Substitutions in a nanobody modelled against a Treponema HMA2 domain-containing protein

The starting design was a 119-residue nanobody with no dependable placement on its target, an HMA2 domain-containing protein from Treponema sp. All structures and outcomes described here were computed, with each predicted complex judged at its interface, and none was measured.

Target sequence: MIITSFIPGRVRLRAKIFTDAELYVRAESIFKNSFGNAIKNYEYNPLNGSILIEYDSTKIPLENLMLRQDFFKKLNYQAEHFSAKNRDVIVTMLDELEKLLKEL

Starting nanobody: QVKLQESGGGLVQPGGSLRLSCASSVPLLSILTMGWYRQAPGKQRELVAGIIMNIYPFYADSVKGRFTISRDDAKNTVFLQMNSLTTEDTAVYYCNAELFRGGVLTEYWGQGTQVTVSS

The predicted pose of the binder on its target:
């Protein structure tokens, strides 16, 4: 996953996993359920897997997310190497992500 | 006290390369966001590149494809590789880190290192 544009309160992401419709829908659901109250704008481009988010950074539990950085490092490694071989691993990690975010 | 120390600035010809270093007095893993800003004379300080959660690099549009941010966790050091430099890259480059102190996200700056691109 790469960040293609960033200023405070606005980020554009791009990842190959977001071009997979099922993985995107799962990731979108997890994100919106956990941080929906912080989102001001959300735009998705399925052709290149790009997501633009405008958000209220004061509503993101950044310190708690930092405590879980080992999980995010592992997830990022799998997303960067996304292929048919690791798709099921990514599905499992998205389920783990959902549980992790509910515990914040 | 968190301390950031930049090095690697200097004078270079257009098309040349420089590598900036920023040594941190705290482990990089404890830093939420670390990166580089620059300020040219008479201009506002602007974001150049950074790393979020030690994972996600990001770049200003003006430097994409020319600059690369990287890190060495063992040395507590972040690097900015600057290639294909132009006179518009002339600025003081500042290292920046954001981390939590007492539950408050706190920002720290280095003293800056001058980069001059001139014939």
């Amino acid at each position: 996953m790469i960040i293609t544009s960033f200023i405070p309160g606005r980020v554009r992401l791009r990842a190959k996993i977001f071009t997979d419709a099922e993985l995107y829908v799962r990731a979108e659901s997890i994100f919106k359920n956990s941080f929906g109250n912080a989102i001001k704008n959300y735009e998705y481009n399925p052709l290149n897997g790009s997501i633009l988010i405008e958000y209220d950074s004061t509503k993101i539990p950044l310190e708690n997310l930092m405590l879980r950085q080992d999980f995010f490092k592992k997830l990022n490694y799998q997303a960067e190497h996304f292929s048919a071989k690791n798709r099921d691993v990514i599905v499992t990690m998205l389920d783990e992500l959902e549980k992790l975010l509910k515990e914040l | 006290q968190v301390k950031l120390q930049e090095s690697g600035g200097g004078l270079v010809q257009p098309g040349g390369s420089l590598r900036l270093s920023c040594a941190s007095s705290v482990p990089l893993l404890s830093i939420l966001t670390m990166g580089w800003y620059r300020q040219a004379p008479g201009k506002q300080r602007e974001l150049v590149a950074g790393i979020i959660m030690n994972i996600y690099p990001f770049y200003a549009d003006s430097v994409k494809g020319r600059f690369t941010i990287s890190r060495d966790d063992a040395k507590n050091t972040v690097f900015l590789q600057m290639n294909s430099l132009t006179t518009e890259d002339t600025a003081v480059y500042y290292c920046n880190a954001e981390l939590f102190r007492g539950g408050v996200l706190t920002e720290y700056w280095g003293q800056g290192t001058q980069v001059t691109v001139s014939s």

Residues are numbered sequentially along each chain, without an antibody numbering scheme. Every substitution was in the binder, and each mutant was compared with the working design, the highest-ranking one up to that point.

The first mutant carried M53W in CDR2, where the methionine had no assignable partner. It ranked lower than the start. The larger, more rigid tryptophan left the placement uncertain, so no contact could account for the drop.

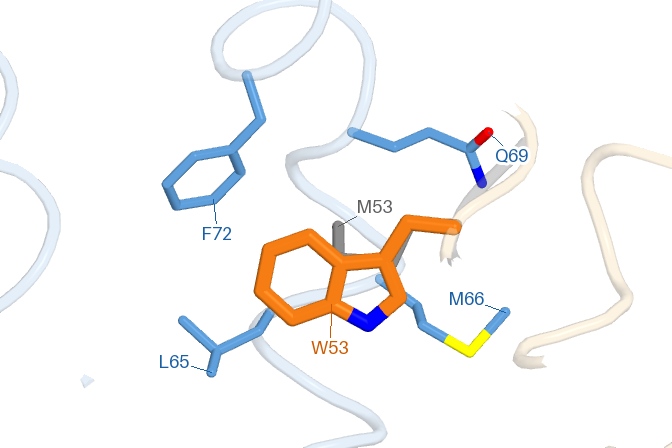
M53W near target L65, M66, Q69 and F72, with the old side chain gray, the new one orange and target residues blue. These views use one predicted model apiece and draw its polar contacts as dashes; a bond that most other predictions lack is treated as absent in the text.

Y56V exchanged a CDR2 tyrosine, also without known contacts, for a small branched residue. The ranking was essentially unchanged and the pose remained unresolved, so the tyrosine was retained.

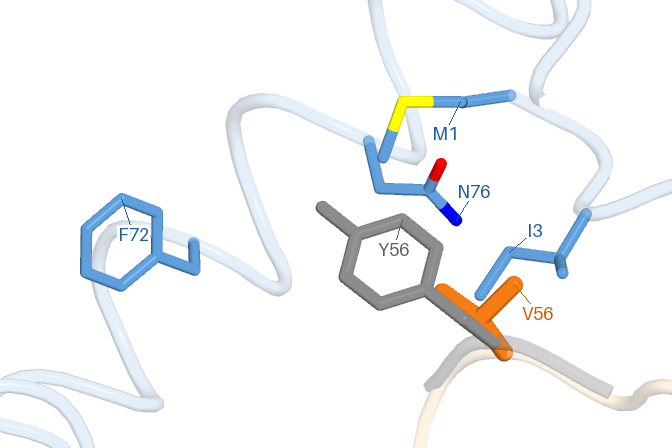
Y56V with target M1, I3, F72 and N76.

At the neighbouring position, I55Q put a polar amide in place of an isoleucine. This was predicted to diminish binding. Lost hydrophobic surface was a possible cause, although no reliable complex supported that reading.

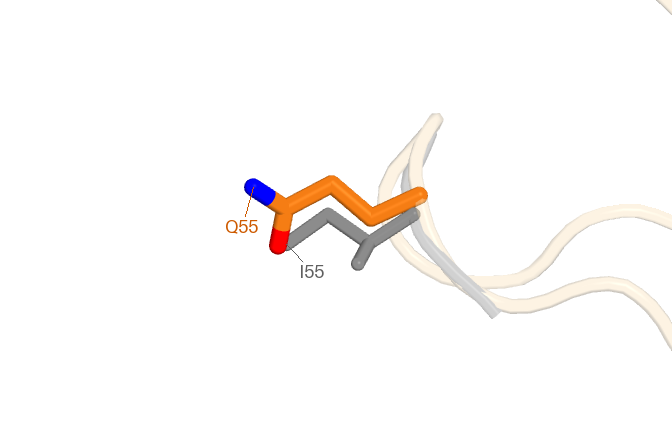
I55Q, with the old binder laid onto the new pose and no target residue close enough to draw.

F100G removed an aromatic side chain from CDR3, and the mutant ranked lower. Glycine offers little packing surface and loosens a loop, but without a settled pose either effect was conjecture.

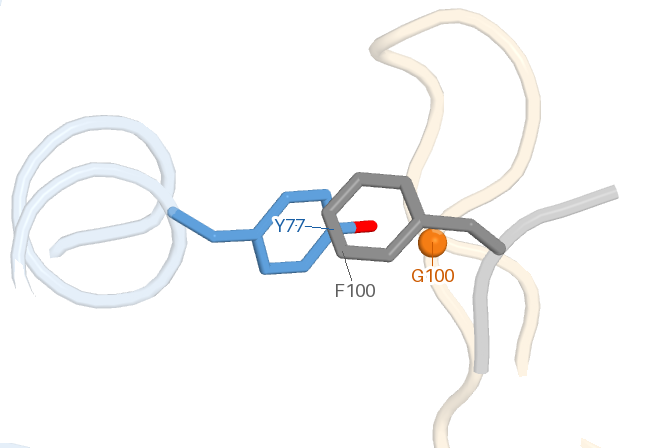
F100G near target Y77, with the old binder laid onto the new pose.

Further along CDR3, G103M added a side chain where there had been none. Predicted binding diminished and the placement stayed doubtful. The loop may have depended on the backbone freedom of glycine.

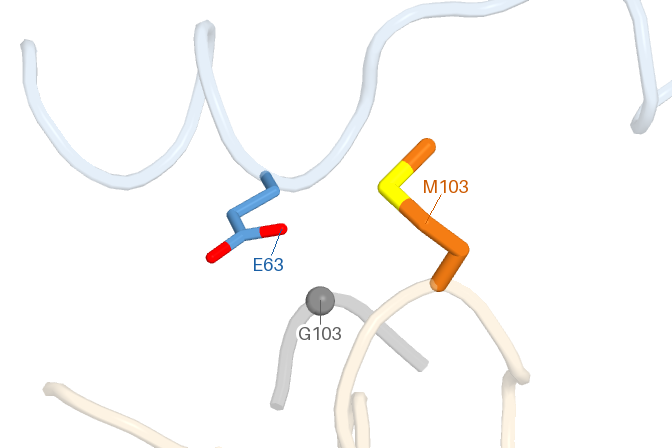
G103M with target E63.

The next mutant combined I31Y in CDR1 with F58S in CDR2, introducing one aromatic ring and removing another. It ranked below the start. No contacts could be established, and the two effects could not be separated.

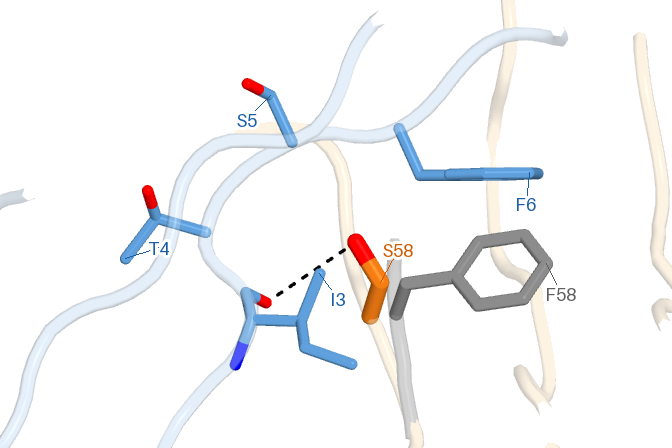
F58S with target I3, T4, S5 and F6.

F100Q and L105H made two hydrophobic CDR3 positions more polar. Together they were predicted to diminish binding, again without a trustworthy pose. Like F100G, the result was compatible with a role for the phenylalanine, though L105H may have contributed.

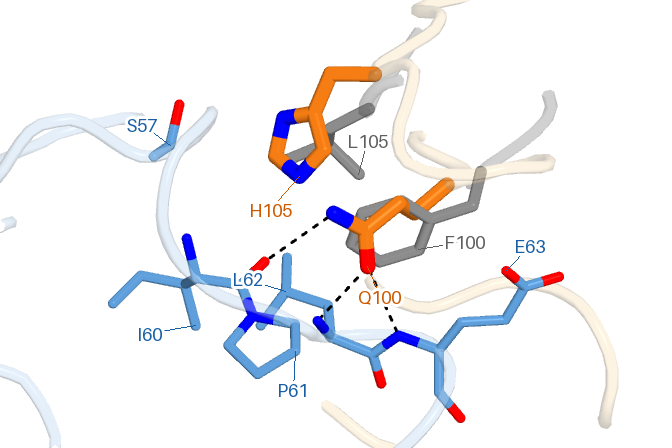
F100Q and L105H near target S57, I60, P61, L62 and E63, with the old binder laid onto the new pose.

L29R replaced a CDR1 leucine of unknown contacts with a long, positively charged residue. The mutant ranked far higher and became the working design. The complex was now well defined: binder R29 formed a salt bridge with target D70, lay against target Q69 and made a backbone hydrogen bond to it. Charge pairing probably helped fix one orientation, because hydrophobic surfaces alone can often meet in several ways. In this pose the binder covered a helical face of the target and nearby strand residues.

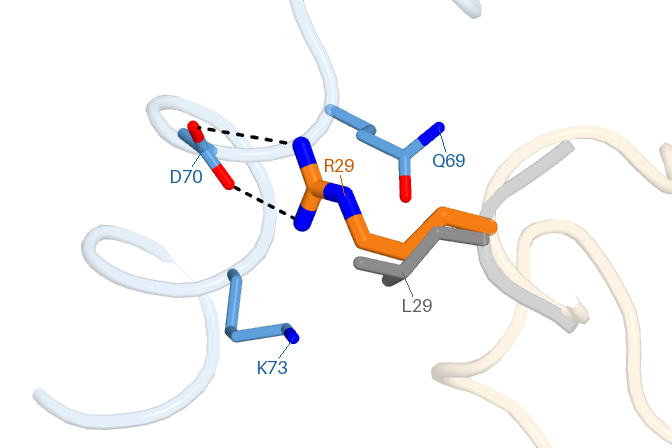
L29R with target Q69, D70 and K73.

I55V was then combined with G103N. Binder I55 had rested against target F72, K73 and N76, whereas G103 only grazed target E63. The pair ranked far lower, and the defined pose was lost. Valine may have been too short to fill the site, or asparagine may have disturbed CDR3, as methionine possibly had.

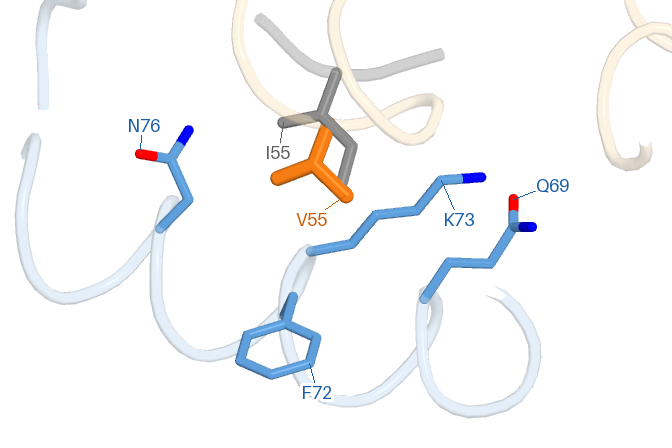
I55V with target Q69, F72, K73 and N76.

M53K and Y56R introduced two positive charges into CDR2. The methionine had contacted target M66, Q69 and F72, and the tyrosine target M1, I3 and N76. Predicted binding diminished sharply, and the nanobody could no longer be placed reliably. Neither set of partners included an acidic residue, so burying uncompensated charge at one or both positions was a likely cost.

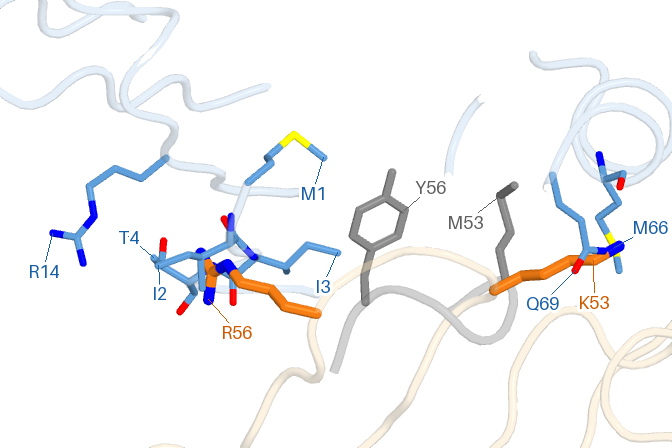
M53K and Y56R near target M1, I2, I3, T4, R14, M66 and Q69, with the mutant laid onto the earlier pose.

I31V shortened a CDR1 residue that only brushed target M66. The ranking held about level, and the substitution was not kept. Valine made the same marginal contact, suggesting that the extra methyl group of isoleucine contributed little.

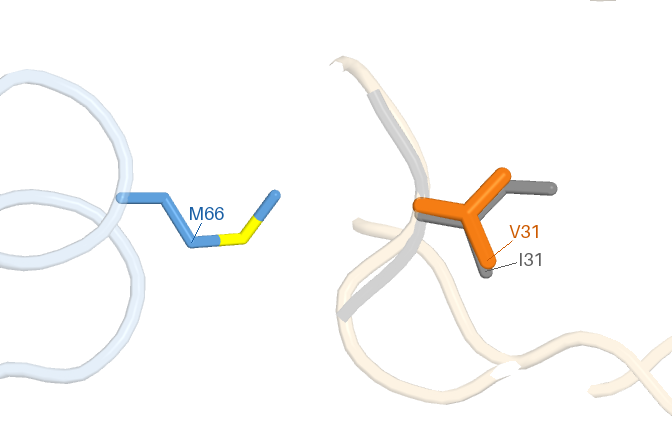
I31V with target M66.

I55Y placed a large aromatic residue at the site bounded by target F72, K73 and N76. This mutant ranked lower. The tyrosine still met K73 and N76 and gained a hydrogen bond to N76, but it lost F72, and binder M53 lost target Q69. The new bond apparently did not compensate for the poorer hydrophobic fit.

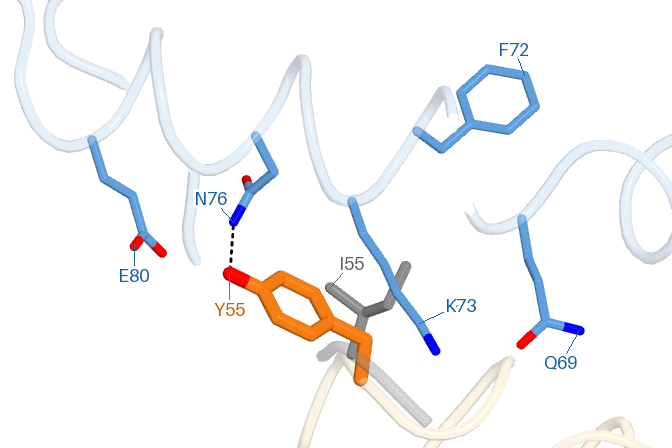
I55Y with target Q69, F72, K73, N76 and E80.

T33I and Y56F were introduced together. Binder T33 had no consistent partner, while Y56 lay on target M1, I3 and N76. The combination was predicted to boost binding, and both substitutions joined R29 in the working design. I33 now reached target F6, F56 preserved the contacts of the tyrosine, and binder I55 gained target Q69. Each substitution removed a hydroxyl group near nonpolar target residues, which plausibly made burial easier, but neither was tested alone.

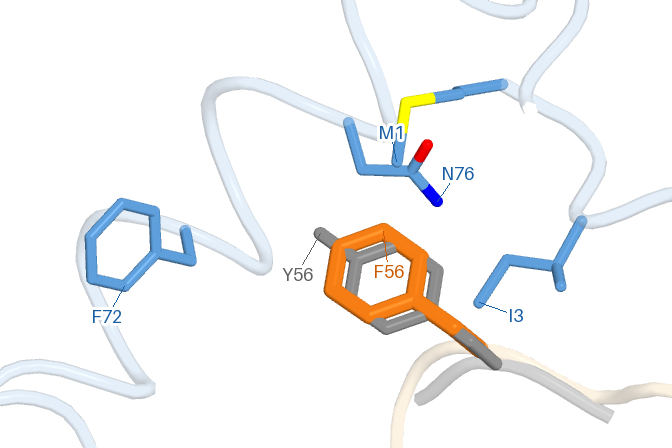
Y56F with target M1, I3, F72 and N76.

L32S put a small polar residue in place of a CDR1 leucine that sat against target M66. It ranked lower than the working design. The serine touched target L62 instead, as did binder M53, while binder F100 lost M66. Poorer coverage of this target methionine was the likely cause.

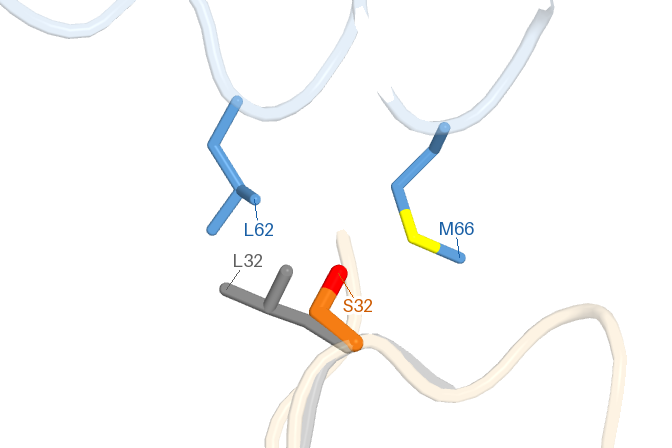
L32S with target L62 and M66.

R29K was paired with G103P, altering the arginine that engaged target Q69 and D70 and the glycine that skimmed target E63. The mutant ranked far lower. Lysine reproduced all the interactions of arginine, including the salt bridge, and proline had no stable partner, so the contacts did not explain so large a drop. Proline may have distorted CDR3, consistent with the other G103 mutants, but a cost from lysine could not be excluded.

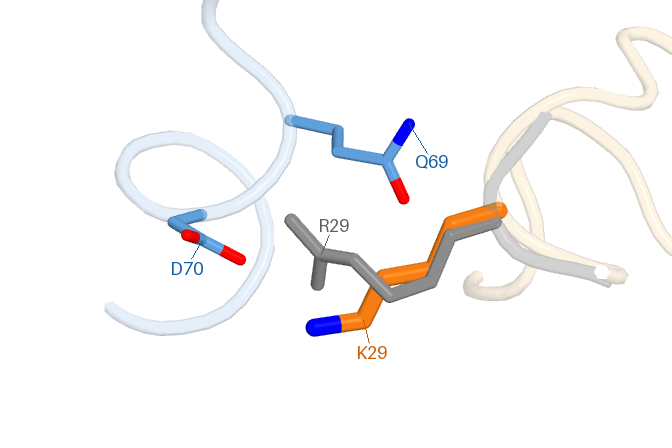
R29K with target Q69 and D70.

I31R introduced a long, charged side chain at the position lightly touching target M66. It was predicted to diminish binding greatly, and the pose became uncertain. Although peripheral, this position may have been unable to accommodate bulk or charge. The benefit of arginine at position 29 thus appeared specific to that location.

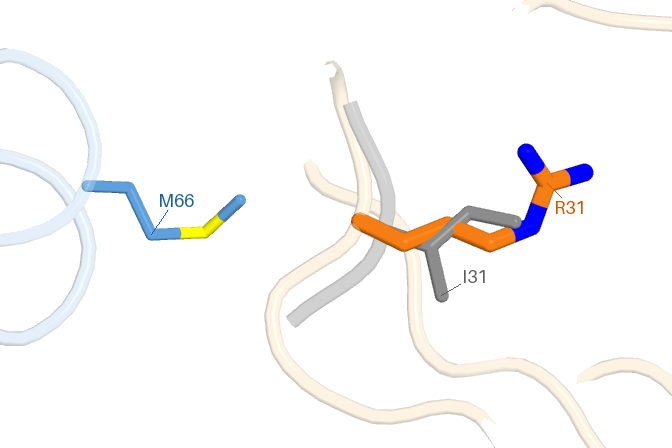
I31R near target M66, with the mutant laid onto the earlier pose.

I31V was tested again at the same lightly contacting position, now alongside I33 and F56. The ranking showed no clear change, and isoleucine stayed. Valine kept its faint contact with target M66. Binder I55 lost target Q69, which suggested that this contact mattered little by itself.

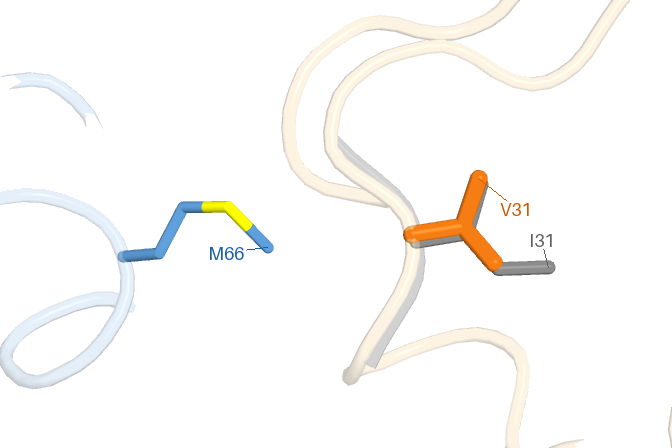
I31V with target M66.

I52V and F58I reduced two CDR2 side chains that both lay against target I3 and F6. The double mutant ranked lower. I58 retained both partners, but V52 no longer reached the target consistently, and binder I55 lost target Q69. Thinner packing over the target strand was a reasonable explanation, though it could not be assigned to one substitution.

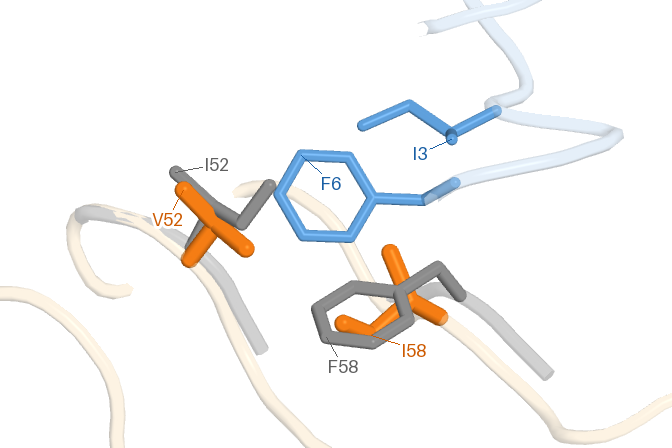
I52V and F58I with target I3 and F6.

R29Q and F58E neutralized the binder's partner for target D70 and put an acid in place of the ring covering target I3 and F6. Predicted binding was greatly diminished. Q29 kept the packing and backbone hydrogen bond with target Q69 but lost the salt bridge. E58 traded its hydrophobic contacts for a hydrogen bond to the backbone of target F6. Binder M53 also lost target F72, and I55 lost target Q69. The missing charge pair and a carboxylate beside a nonpolar patch could each have contributed.

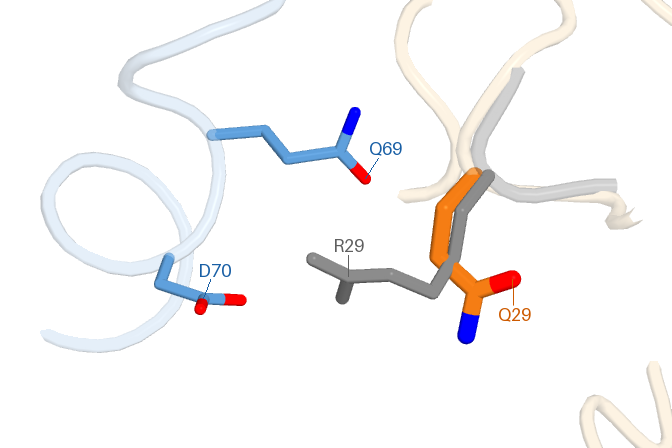
R29Q with target Q69 and D70.

The best design overall carried L29R, T33I and Y56F. It ranked far higher than the start and had a well-defined predicted interface.

Final nanobody: QVKLQESGGGLVQPGGSLRLSCASSVPLRSILIMGWYRQAPGKQRELVAGIIMNIFPFYADSVKGRFTISRDDAKNTVFLQMNSLTTEDTAVYYCNAELFRGGVLTEYWGQGTQVTVSS

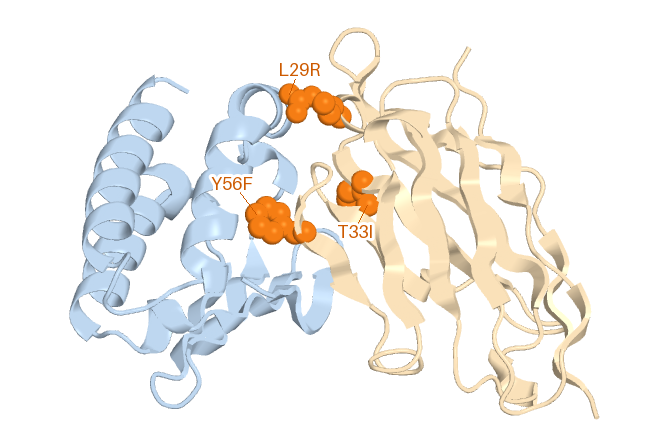
The final complex, with the target pale blue, the binder pale orange and side chains that differ from the start as orange spheres.

The predictions favored a largely hydrophobic binding surface oriented by one charge pair. Arginine at binder position 29, opposite target Q69 and D70, gave the only improvement traced to a single substitution. On the target's helical face, binder L32 covered M66, M53 met L65, M66 and F72, I55 lay against Q69, F72, K73 and N76, and F100 contacted L62, E63 and M66. On the strand side, binder I33, I52 and F58 shared target F6, the latter two also covered I3, and F56 spanned target M1, I3 and N76.

These packing positions appeared to need nonpolar side chains of well-matched size, with aliphatic residues at 32, 33, 52, 53 and 55 and aromatic rings at 56, 58 and 100. Position 31 accepted isoleucine or valine, and no tested replacement supported giving up G103. The predictions disfavored charges at 31, 53, 56 and 58, large rings at 53 and 55, and trading hydrophobic packing for a lone hydrogen bond, although several of these inferences rested on double mutants or uncertain poses. Binder framework residue R71 remained close to the like charge of target K73, a possible repulsion that was not tested.